Designing a minibinder against an Aha1-like domain protein

The target was an Activator of Hsp90 ATPase homologue 1/2-like C-terminal domain-containing protein from Actinomycetes, possibly represented here by a single domain. Its binding site drew on helices, strands and loops, and the binder was a 94-residue miniprotein.

Target sequence: MVQLLGCRRANRLSLREGAEMATENPAAVADTEELTVRRTIRIAAPREKVWAAVTEPAHISRWFAATVLDPQGDGSITFEGYGTVPLRVAAIDPQDSVTYLWNNDDNLGVHPAEVDEASATRFTFTLADDQDGTRLTVVESGFGATSDPAANVQSHRQGWTDELDKLVALLEDGVELAGARA

Starting binder sequence: MRNLFNKFETKRLLRFADEGGQEEALEFMREKLREAIEEREREGEESEEEREASRLLREAYRAVDYALRNDVDPEAKKAVIRAVIEVVREVRRR

The two are predicted to dock like this:
């Protein structure tokens, strides 16, 4: 029993923990002075697949939440059990970056039907090549205009941590995220 | 009205309802409901809409508390979690 326990412990801990620590994506980080949330992840997938996953509503809907966008870049995201928030594409540099606006104040129970720029936060996905994969960075800012900036920074930090892990799983493993990972 | 559960909390609660962690979800819900009910009692209820919202929250609190105290089966816990999420949505829309 000691050999089995020691062998299992040594093999599992040294190989798996080392690999997970070396290759696992870090959680999102909040900056409480700048009121920003930032996360950088690596995805073992081609740049064009990552780009489609963060720009095409049907693909966003597979890992994040039910998303619609019209040709002008106006739309919404519907979160199960919660409701619908407005969404707008504010800037796009194809294959490089996309910036969205939304009114996603987690401290409010009512959201506007269309983006209200005065209280919106913005988030930018930026892609870079990373050897045979893609590095994706999200930065969300503008929380100062929300009803409770500190609370929203923390809730959105958790959201980007949880949701981008689902994106990685979708693109790396071919796993359908519907019903697989909450 | 202040939202009792933000969208990411709601997402985690739904995952707990389906995949396990139901007691943690119910404990979280009970605390949030208790805080909301106490806050509304301190502020007063001036309209019929406010009184109905408070009644719904108290009913939700009692259902959650019952499920925890009696350790109801997993399907019943799942049903309570989902029902409370709908009550919170209803109260929010008012």
């Amino acid at each position: 029993m000691v050999q089995l326990l020691g062998c299992r412990r040594a093999n599992r801990l040294s190989l798996r923990e080392g690999a997970e620590m070396a290759t696992e994506n870090p959680a999102a980080v909040a900056d409480t002075e700048e009121l920003t949330v930032r996360r950088t992840i690596r995805i073992a997938a081609p740049r064009e697949k990552v780009w489609a996953a963060v720009t095409e509503p049907a693909h966003i809907s597979r890992w994040f939440a039910a998303t619609v966008l019209d040709p002008q870049g106006d739309g919404s995201i519907t979160f199960e059990g919660y409701g619908t928030v407005p969404l707008r594409v504010a800037a796009i540099d194809p294959q490089d970056s996309v910036t969205y606006l939304w009114n996603n104040d987690d401290n409010l129970g009512v959201h506007p039907a269309e983006v209200d720029e005065a209280s919106a936060t913005r988030f930018t996905f930026t892609l870079a090549d990373d050897q045979d994969g893609t590095r994706l960075t999200v930065v969300e800012s503008g929380f100062g205009a929300t009803s409770d900036p500190a609370a929203n920074v923390q809730s959105h930090r958790q959201g980007w941590t949880d949701e981008l892990d689902k994106l990685v799983a979708l693109l790396e493993d071919g796993v359908e995220l519907a019903g697989a990972r909450a | 009205m202040r939202n009792l559960f933000n969208k990411f909390e709601t997402k985690r609660l739904l995952r707990f309802a389906d995949e396990g962690g139901q007691e943690e979800a119910l404990e979280f819900m009970r605390e949030k409901l208790r805080e909301a009910i106490e806050e509304r009692e301190r502020e007063g209820e001036e309209s019929e809409e406010e009184r109905e919202a408070s009644r719904l929250l108290r009913e939700a609190y009692r259902a959650v508390d019952y499920a925890l105290r009696n350790d109801v089966d997993p399907e019943a816990k799942k049903a309570v979690i989902r029902a409370v999420i709908e009550v919170v949505r209803e109260v929010r829309r008012r």

The target site combined aromatic residues (Phe64, Phe79, Tyr82, Trp102), acidic residues (Glu80, Asp106, Asp162, Glu163) and glycines that allowed a close approach (Gly81, Gly109, Gly159). The starting binder met it with its N-terminal loop, helix 1 and helix 4. All structures and outcomes described here came from computation, and none was measured experimentally. Each trial was made on, and compared with, the best design so far, called the working design.

1. K11S shortened a lysine in binder helix 1. Lys11 had hydrogen-bonded to the backbone of target Phe64 and formed a salt bridge with Glu163, while lying near the like charge of Lys166. The modelled interaction was about as strong as before, and the mutation was not kept. The serine variant could not be placed reliably, leaving its contacts uncertain. Losing the attraction to Glu163 may have been offset by relief from Lys166.

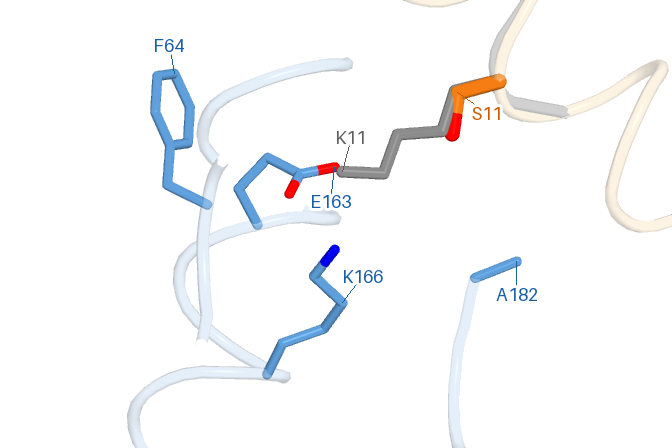
K11S is shown with the variant laid onto the earlier pose, the old side chain in gray, the new one in orange, and target residues including Phe64, Glu163 and Lys166 in blue. Throughout, dashed lines are the polar contacts of just the one model drawn; only those that persist from model to model count as bonds in the text.

2. R2S changed a binder loop arginine that had grazed target Asn107, and K11Y replaced the lysine beside target Phe64, Glu163 and Lys166. Together they weakened the modelled interaction and were discarded. No dependable pose emerged. Since serine had been tolerated at position 11, the bulk of tyrosine or the loss of Arg2 seemed a likelier cause than the missing lysine charge.

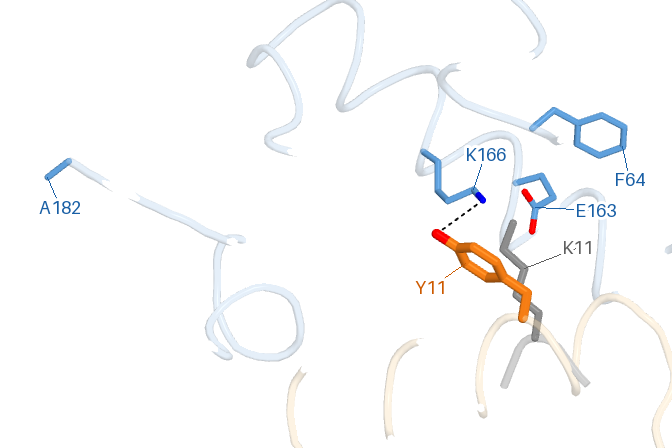
K11Y is shown with target Phe64, Glu163 and Lys166.

3. M1V altered the binder's first residue, which had only brushed target Gly109. K7P replaced a helix 1 lysine that had rested against target Phe79, Tyr82 and Asn104, with a hydrogen bond to Asn104 and a salt bridge to Asp106. The modelled interaction grew stronger, and both mutations entered the working design. Val1 formed a backbone-to-backbone hydrogen bond with Gly109, Pro7 retained the contacts with Phe79 and Tyr82, and binder Thr10 gained contact with Tyr82. A compact nonpolar residue may have suited this aromatic patch, although the new backbone bond could also have supplied the gain.

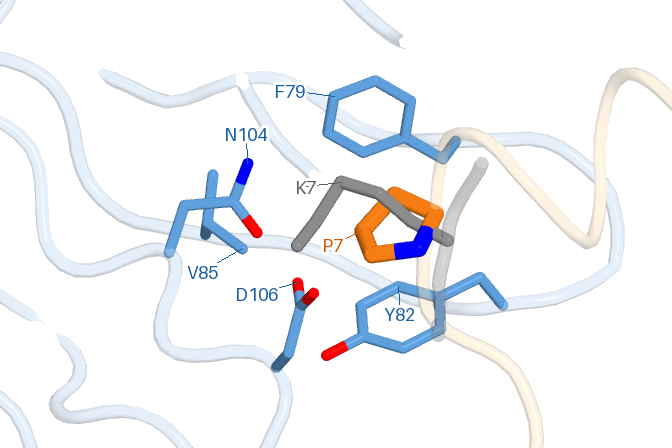
K7P is shown with target Phe79, Tyr82, Asn104 and Asp106.

4. F16I exchanged a helix 1 phenylalanine that had no consistent contact with the target. The strength of the modelled interaction hardly changed, so Phe16 stayed. Isoleucine also made no lasting contact, which suggested that the position lay outside the interface. Binder Asn3 gained packing against target Asp106 and Leu108, without evident benefit.

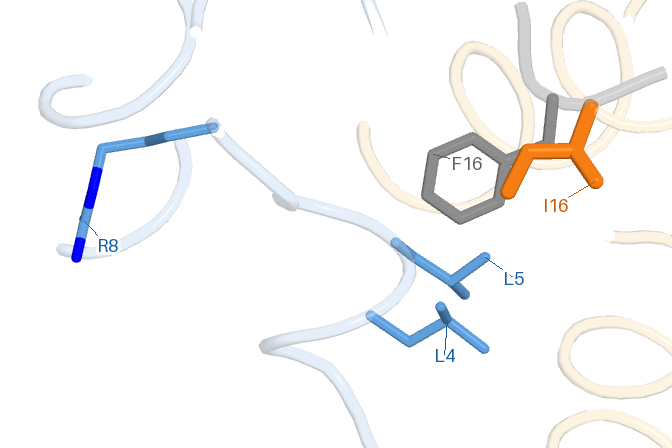
F16I is shown with target Leu4, Leu5 and Arg8.

5. F28Y changed a helix 2 residue that had lightly touched target Val2. R92Q replaced a helix 4 arginine that had hydrogen-bonded to the backbone of target Tyr82 and lain against Tyr82 and Gly109. The result was a weaker modelled interaction, and neither mutation was retained. Tyr28 had no stable target contact, while Gln92 merely skimmed Tyr82, Gly109 and Val110. The lost arginine contacts were the likelier cause, though the pairing left this unproven.

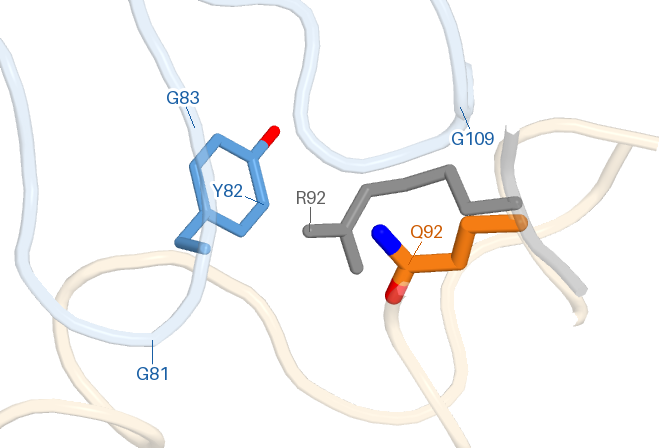
R92Q is shown with target Gly81, Tyr82, Gly83 and Gly109.

6. R12F replaced the helix 1 arginine that had formed a salt bridge with target Asp162, and F28Y again changed the residue near target Val2. The modelled interaction became far weaker, and the pair was dropped. The variant had no trustworthy pose. Because F28Y had still allowed a defined pose in trial 5, suspicion fell on Phe12, whose uncharged ring could not form a salt bridge with the aspartate.

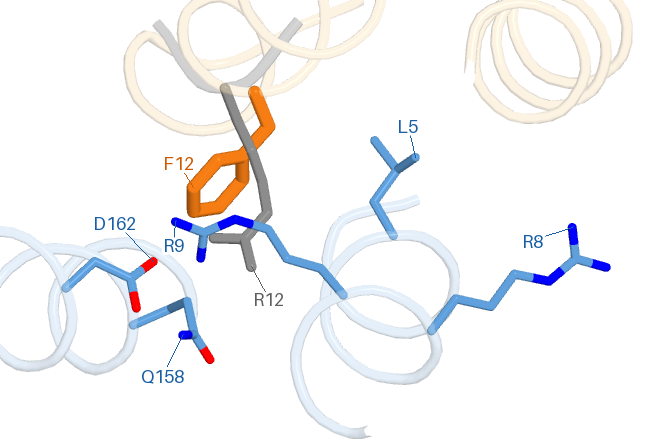
R12F is shown with target residues including Gln158 and Asp162.

7. N3G removed a side chain from the binder's N-terminal loop. Asn3 had leaned on target Tyr82 and hydrogen-bonded both to that residue and to the backbone of Asp106. This mutation strengthened the modelled interaction and was carried forward. Gly3 made a backbone-to-backbone hydrogen bond with Asp106, and binder Phe8 gained contact with target Trp102. Glycine's conformational freedom probably let the loop and the adjoining helix settle more closely against the target.

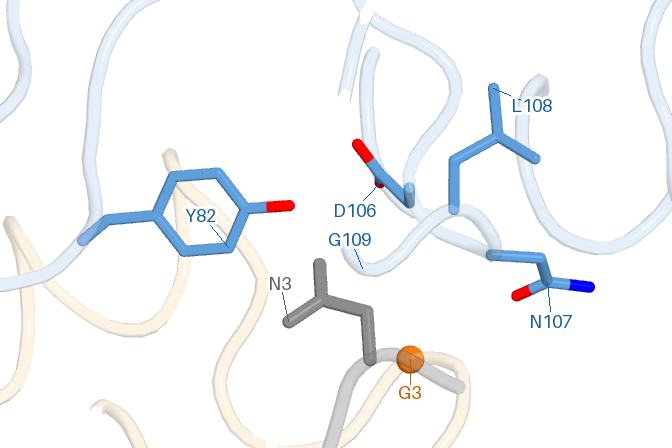
N3G is shown with target Tyr82 and the loop from Asp106 to Gly109.

8. G3N restored asparagine where glycine had bonded to the backbone of target Asp106. K11S accompanied it, replacing the lysine that by then lay against target Phe64, Phe79 and Glu163 while keeping its hydrogen bond and salt bridge. The modelled interaction weakened, so the working design stood. Asn3 still bonded to the Asp106 backbone, Ser11 scarcely reached Glu163 and Lys166, and binder Arg15 came near the like charge of Lys166. Since K11S alone had been neutral, undoing the glycine mutation could have accounted for the decline.

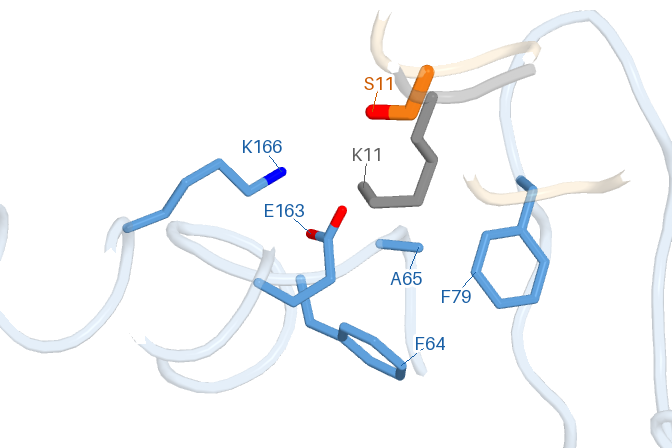
K11S is shown with target Phe64, Ala65, Phe79, Glu163 and Lys166.

9. L14F enlarged a helix 1 residue that had rested on target Glu80, while R92K replaced the arginine that had packed against target Tyr82 and bonded to its backbone. A much weaker modelled interaction followed, and both were rejected. The binder shifted, with Phe14 against Glu80 and Gly81 and Lys92 only grazing Tyr82 and Gly109. Positive charge alone may not have replaced arginine's reach and hydrogen-bonding geometry, but the larger ring at position 14 could also have displaced the binder.

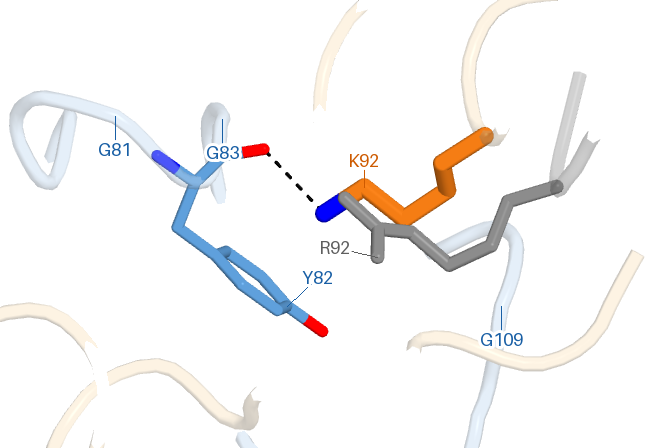
R92K is shown with target Gly81, Tyr82, Gly83 and Gly109.

10. F5M changed a binder loop residue in marginal contact with target Tyr82. R12L replaced the arginine that had lain against target Gln158 and paired with Asp162. The modelled interaction was far weaker, and neither mutation was kept. No reliable pose was available to explain why. As in trial 6, a hydrophobic residue had taken the place of Arg12, which pointed to the lost salt bridge without excluding an effect of F5M.

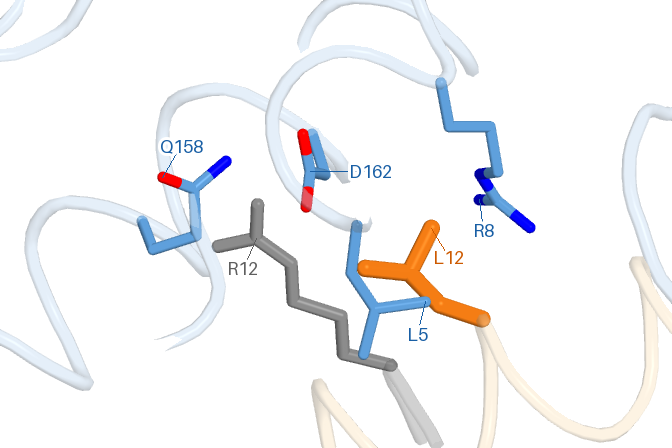
R12L is shown with target Leu5, Arg8, Gln158 and Asp162.

11. G3S added a small side chain to the loop glycine whose backbone had bonded to target Asp106. The modelled interaction lost strength, and Gly3 remained. Ser3 lacked that hydrogen bond and made only glancing contact with target Tyr82. With serine and asparagine both faring worse than glycine, the loop appeared to favor a shape or a close fit that was easiest without a side chain.

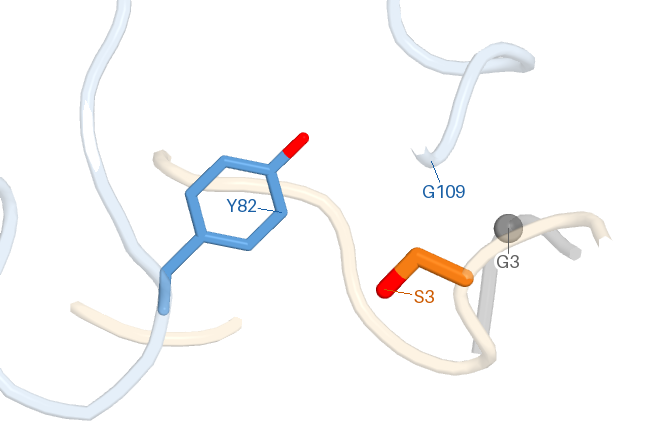
G3S is shown with target Tyr82 and Gly109, with the old binder laid onto the new pose.

12. T10N replaced a helix 1 threonine that had sat against target Gly81 and Tyr82, and R92V replaced the arginine that had also engaged Tyr82 and its backbone. The pair greatly weakened the modelled interaction and was set aside. In a shifted pose, Asn10 bonded to the backbone of target Glu80 and touched Tyr82, Val92 lay against Gly109, and binder Phe8 reached target Trp160. These contacts apparently failed to make up for the arginine's lost hold on Tyr82, although T10N may have carried its own cost.

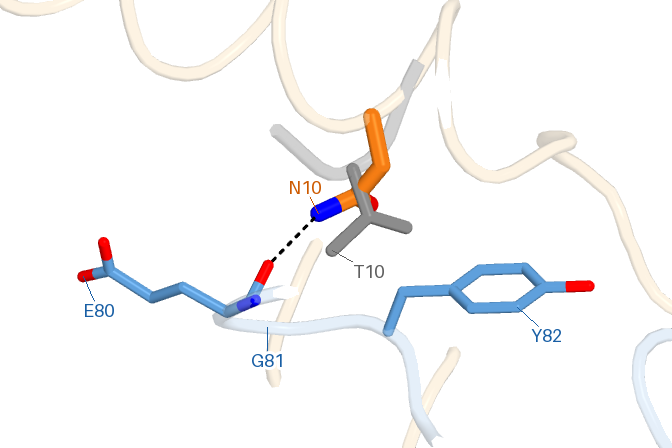
T10N is shown with target Glu80, Gly81 and Tyr82.

13. R2K exchanged the loop arginine that had brushed target Asn107, and P7A replaced the helix 1 proline lying against target Phe79 and Tyr82. The modelled interaction became stronger, and both mutations joined the working design. Lys2 and Ala7 had the same partners as their predecessors, so the contacts did not explain the gain. Alanine may have given better helix geometry while remaining small and nonpolar, but its effect was not separated from that of Lys2.

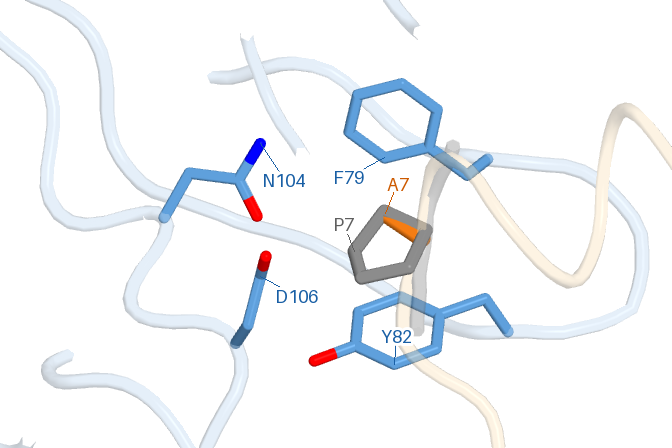
P7A is shown with target Phe79, Tyr82, Asn104 and Asp106.

14. R89K changed a helix 4 arginine that had lain across target Gly81 and Tyr82. The modelled interaction held about level, and Arg89 was retained. Lysine covered the same residues, which suggested that either long, basic side chain could provide this packing.

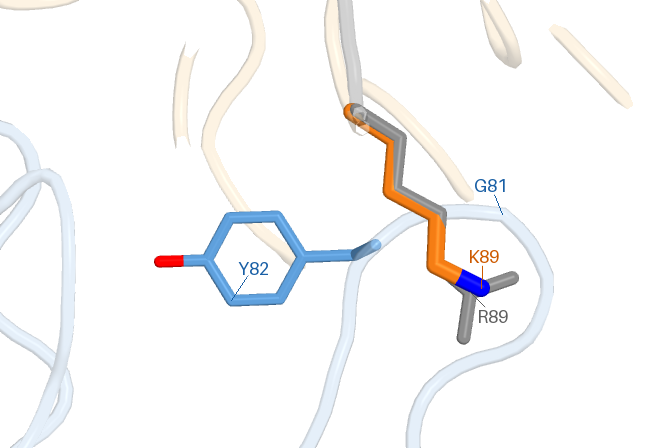
R89K is shown with target Gly81 and Tyr82, with the old binder laid onto the new pose.

15. R89I and R92W both altered helix 4, where Arg89 had covered target Gly81 and Tyr82, and Arg92 had contacted Tyr82 and Gly109 and bonded to the Tyr82 backbone. The modelled interaction weakened sharply, leaving the working design unchanged. Ile89 kept only Gly81, and Trp92 made faint contact with target Gly109 and Val110. Losing Tyr82 from both positions was the probable cause, though the share of each mutation was unknown.

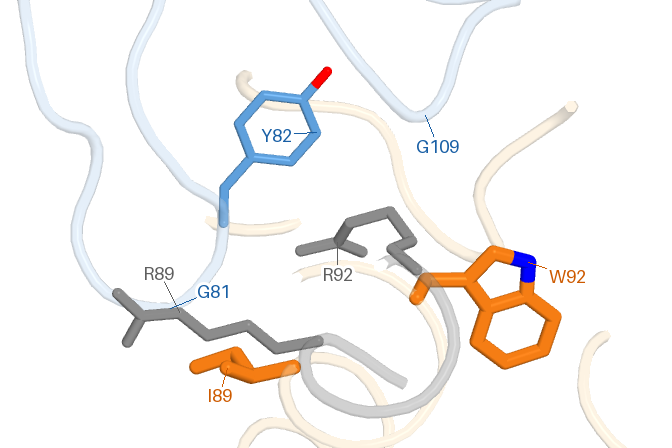
R92W and R89I are shown with target Gly81, Tyr82 and Gly109.

The best design overall came from trial 13. It differed from the start by M1V, R2K, N3G and K7A, the last reached by way of proline. Its modelled interaction was far stronger than that of the starting binder, and its interface was predicted with confidence.

Final binder sequence: VKGLFNAFETKRLLRFADEGGQEEALEFMREKLREAIEEREREGEESEEEREASRLLREAYRAVDYALRNDVDPEAKKAVIRAVIEVVREVRRR

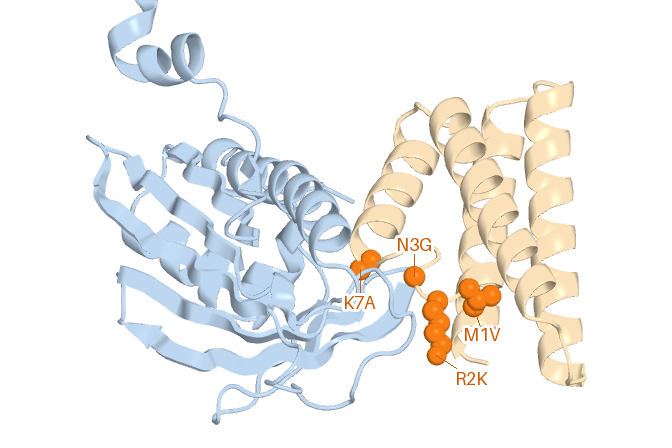
The whole final complex is shown with the target in pale blue, the binder in pale orange, and side chains that differ from the start as orange spheres.

The predictions favored a binder that covered target Gly81 and Tyr82, using Thr10, Ile85, Arg89 and Arg92, and that offered basic side chains to the target's acids. Binder Arg12 and Arg15 paired with target Asp162, Arg82 with Glu80, and Lys11 with Glu163. The aromatic binder residue Phe8 sat among target Phe64, Trp102, His156, Gly159 and Glu163, although it was never mutated, and neither were Arg15, Arg82 or Ile85.

Near the binder's N-terminus, the clearest preference was for glycine at position 3, its backbone bonded to target Asp106. A small nonpolar residue at position 7, facing target Phe79 and Tyr82, was favored in combination with Val1 and Lys2. Position 11 tolerated serine in the starting design, and position 89 tolerated lysine.

The predictions argued against adding a side chain at position 3, putting a hydrophobic residue at position 12, or replacing Arg92, even with lysine. Arg12 and Arg92 were only ever changed alongside other residues, but every variant lacking either had a weaker predicted interaction, so arginine remained the favored choice at both positions.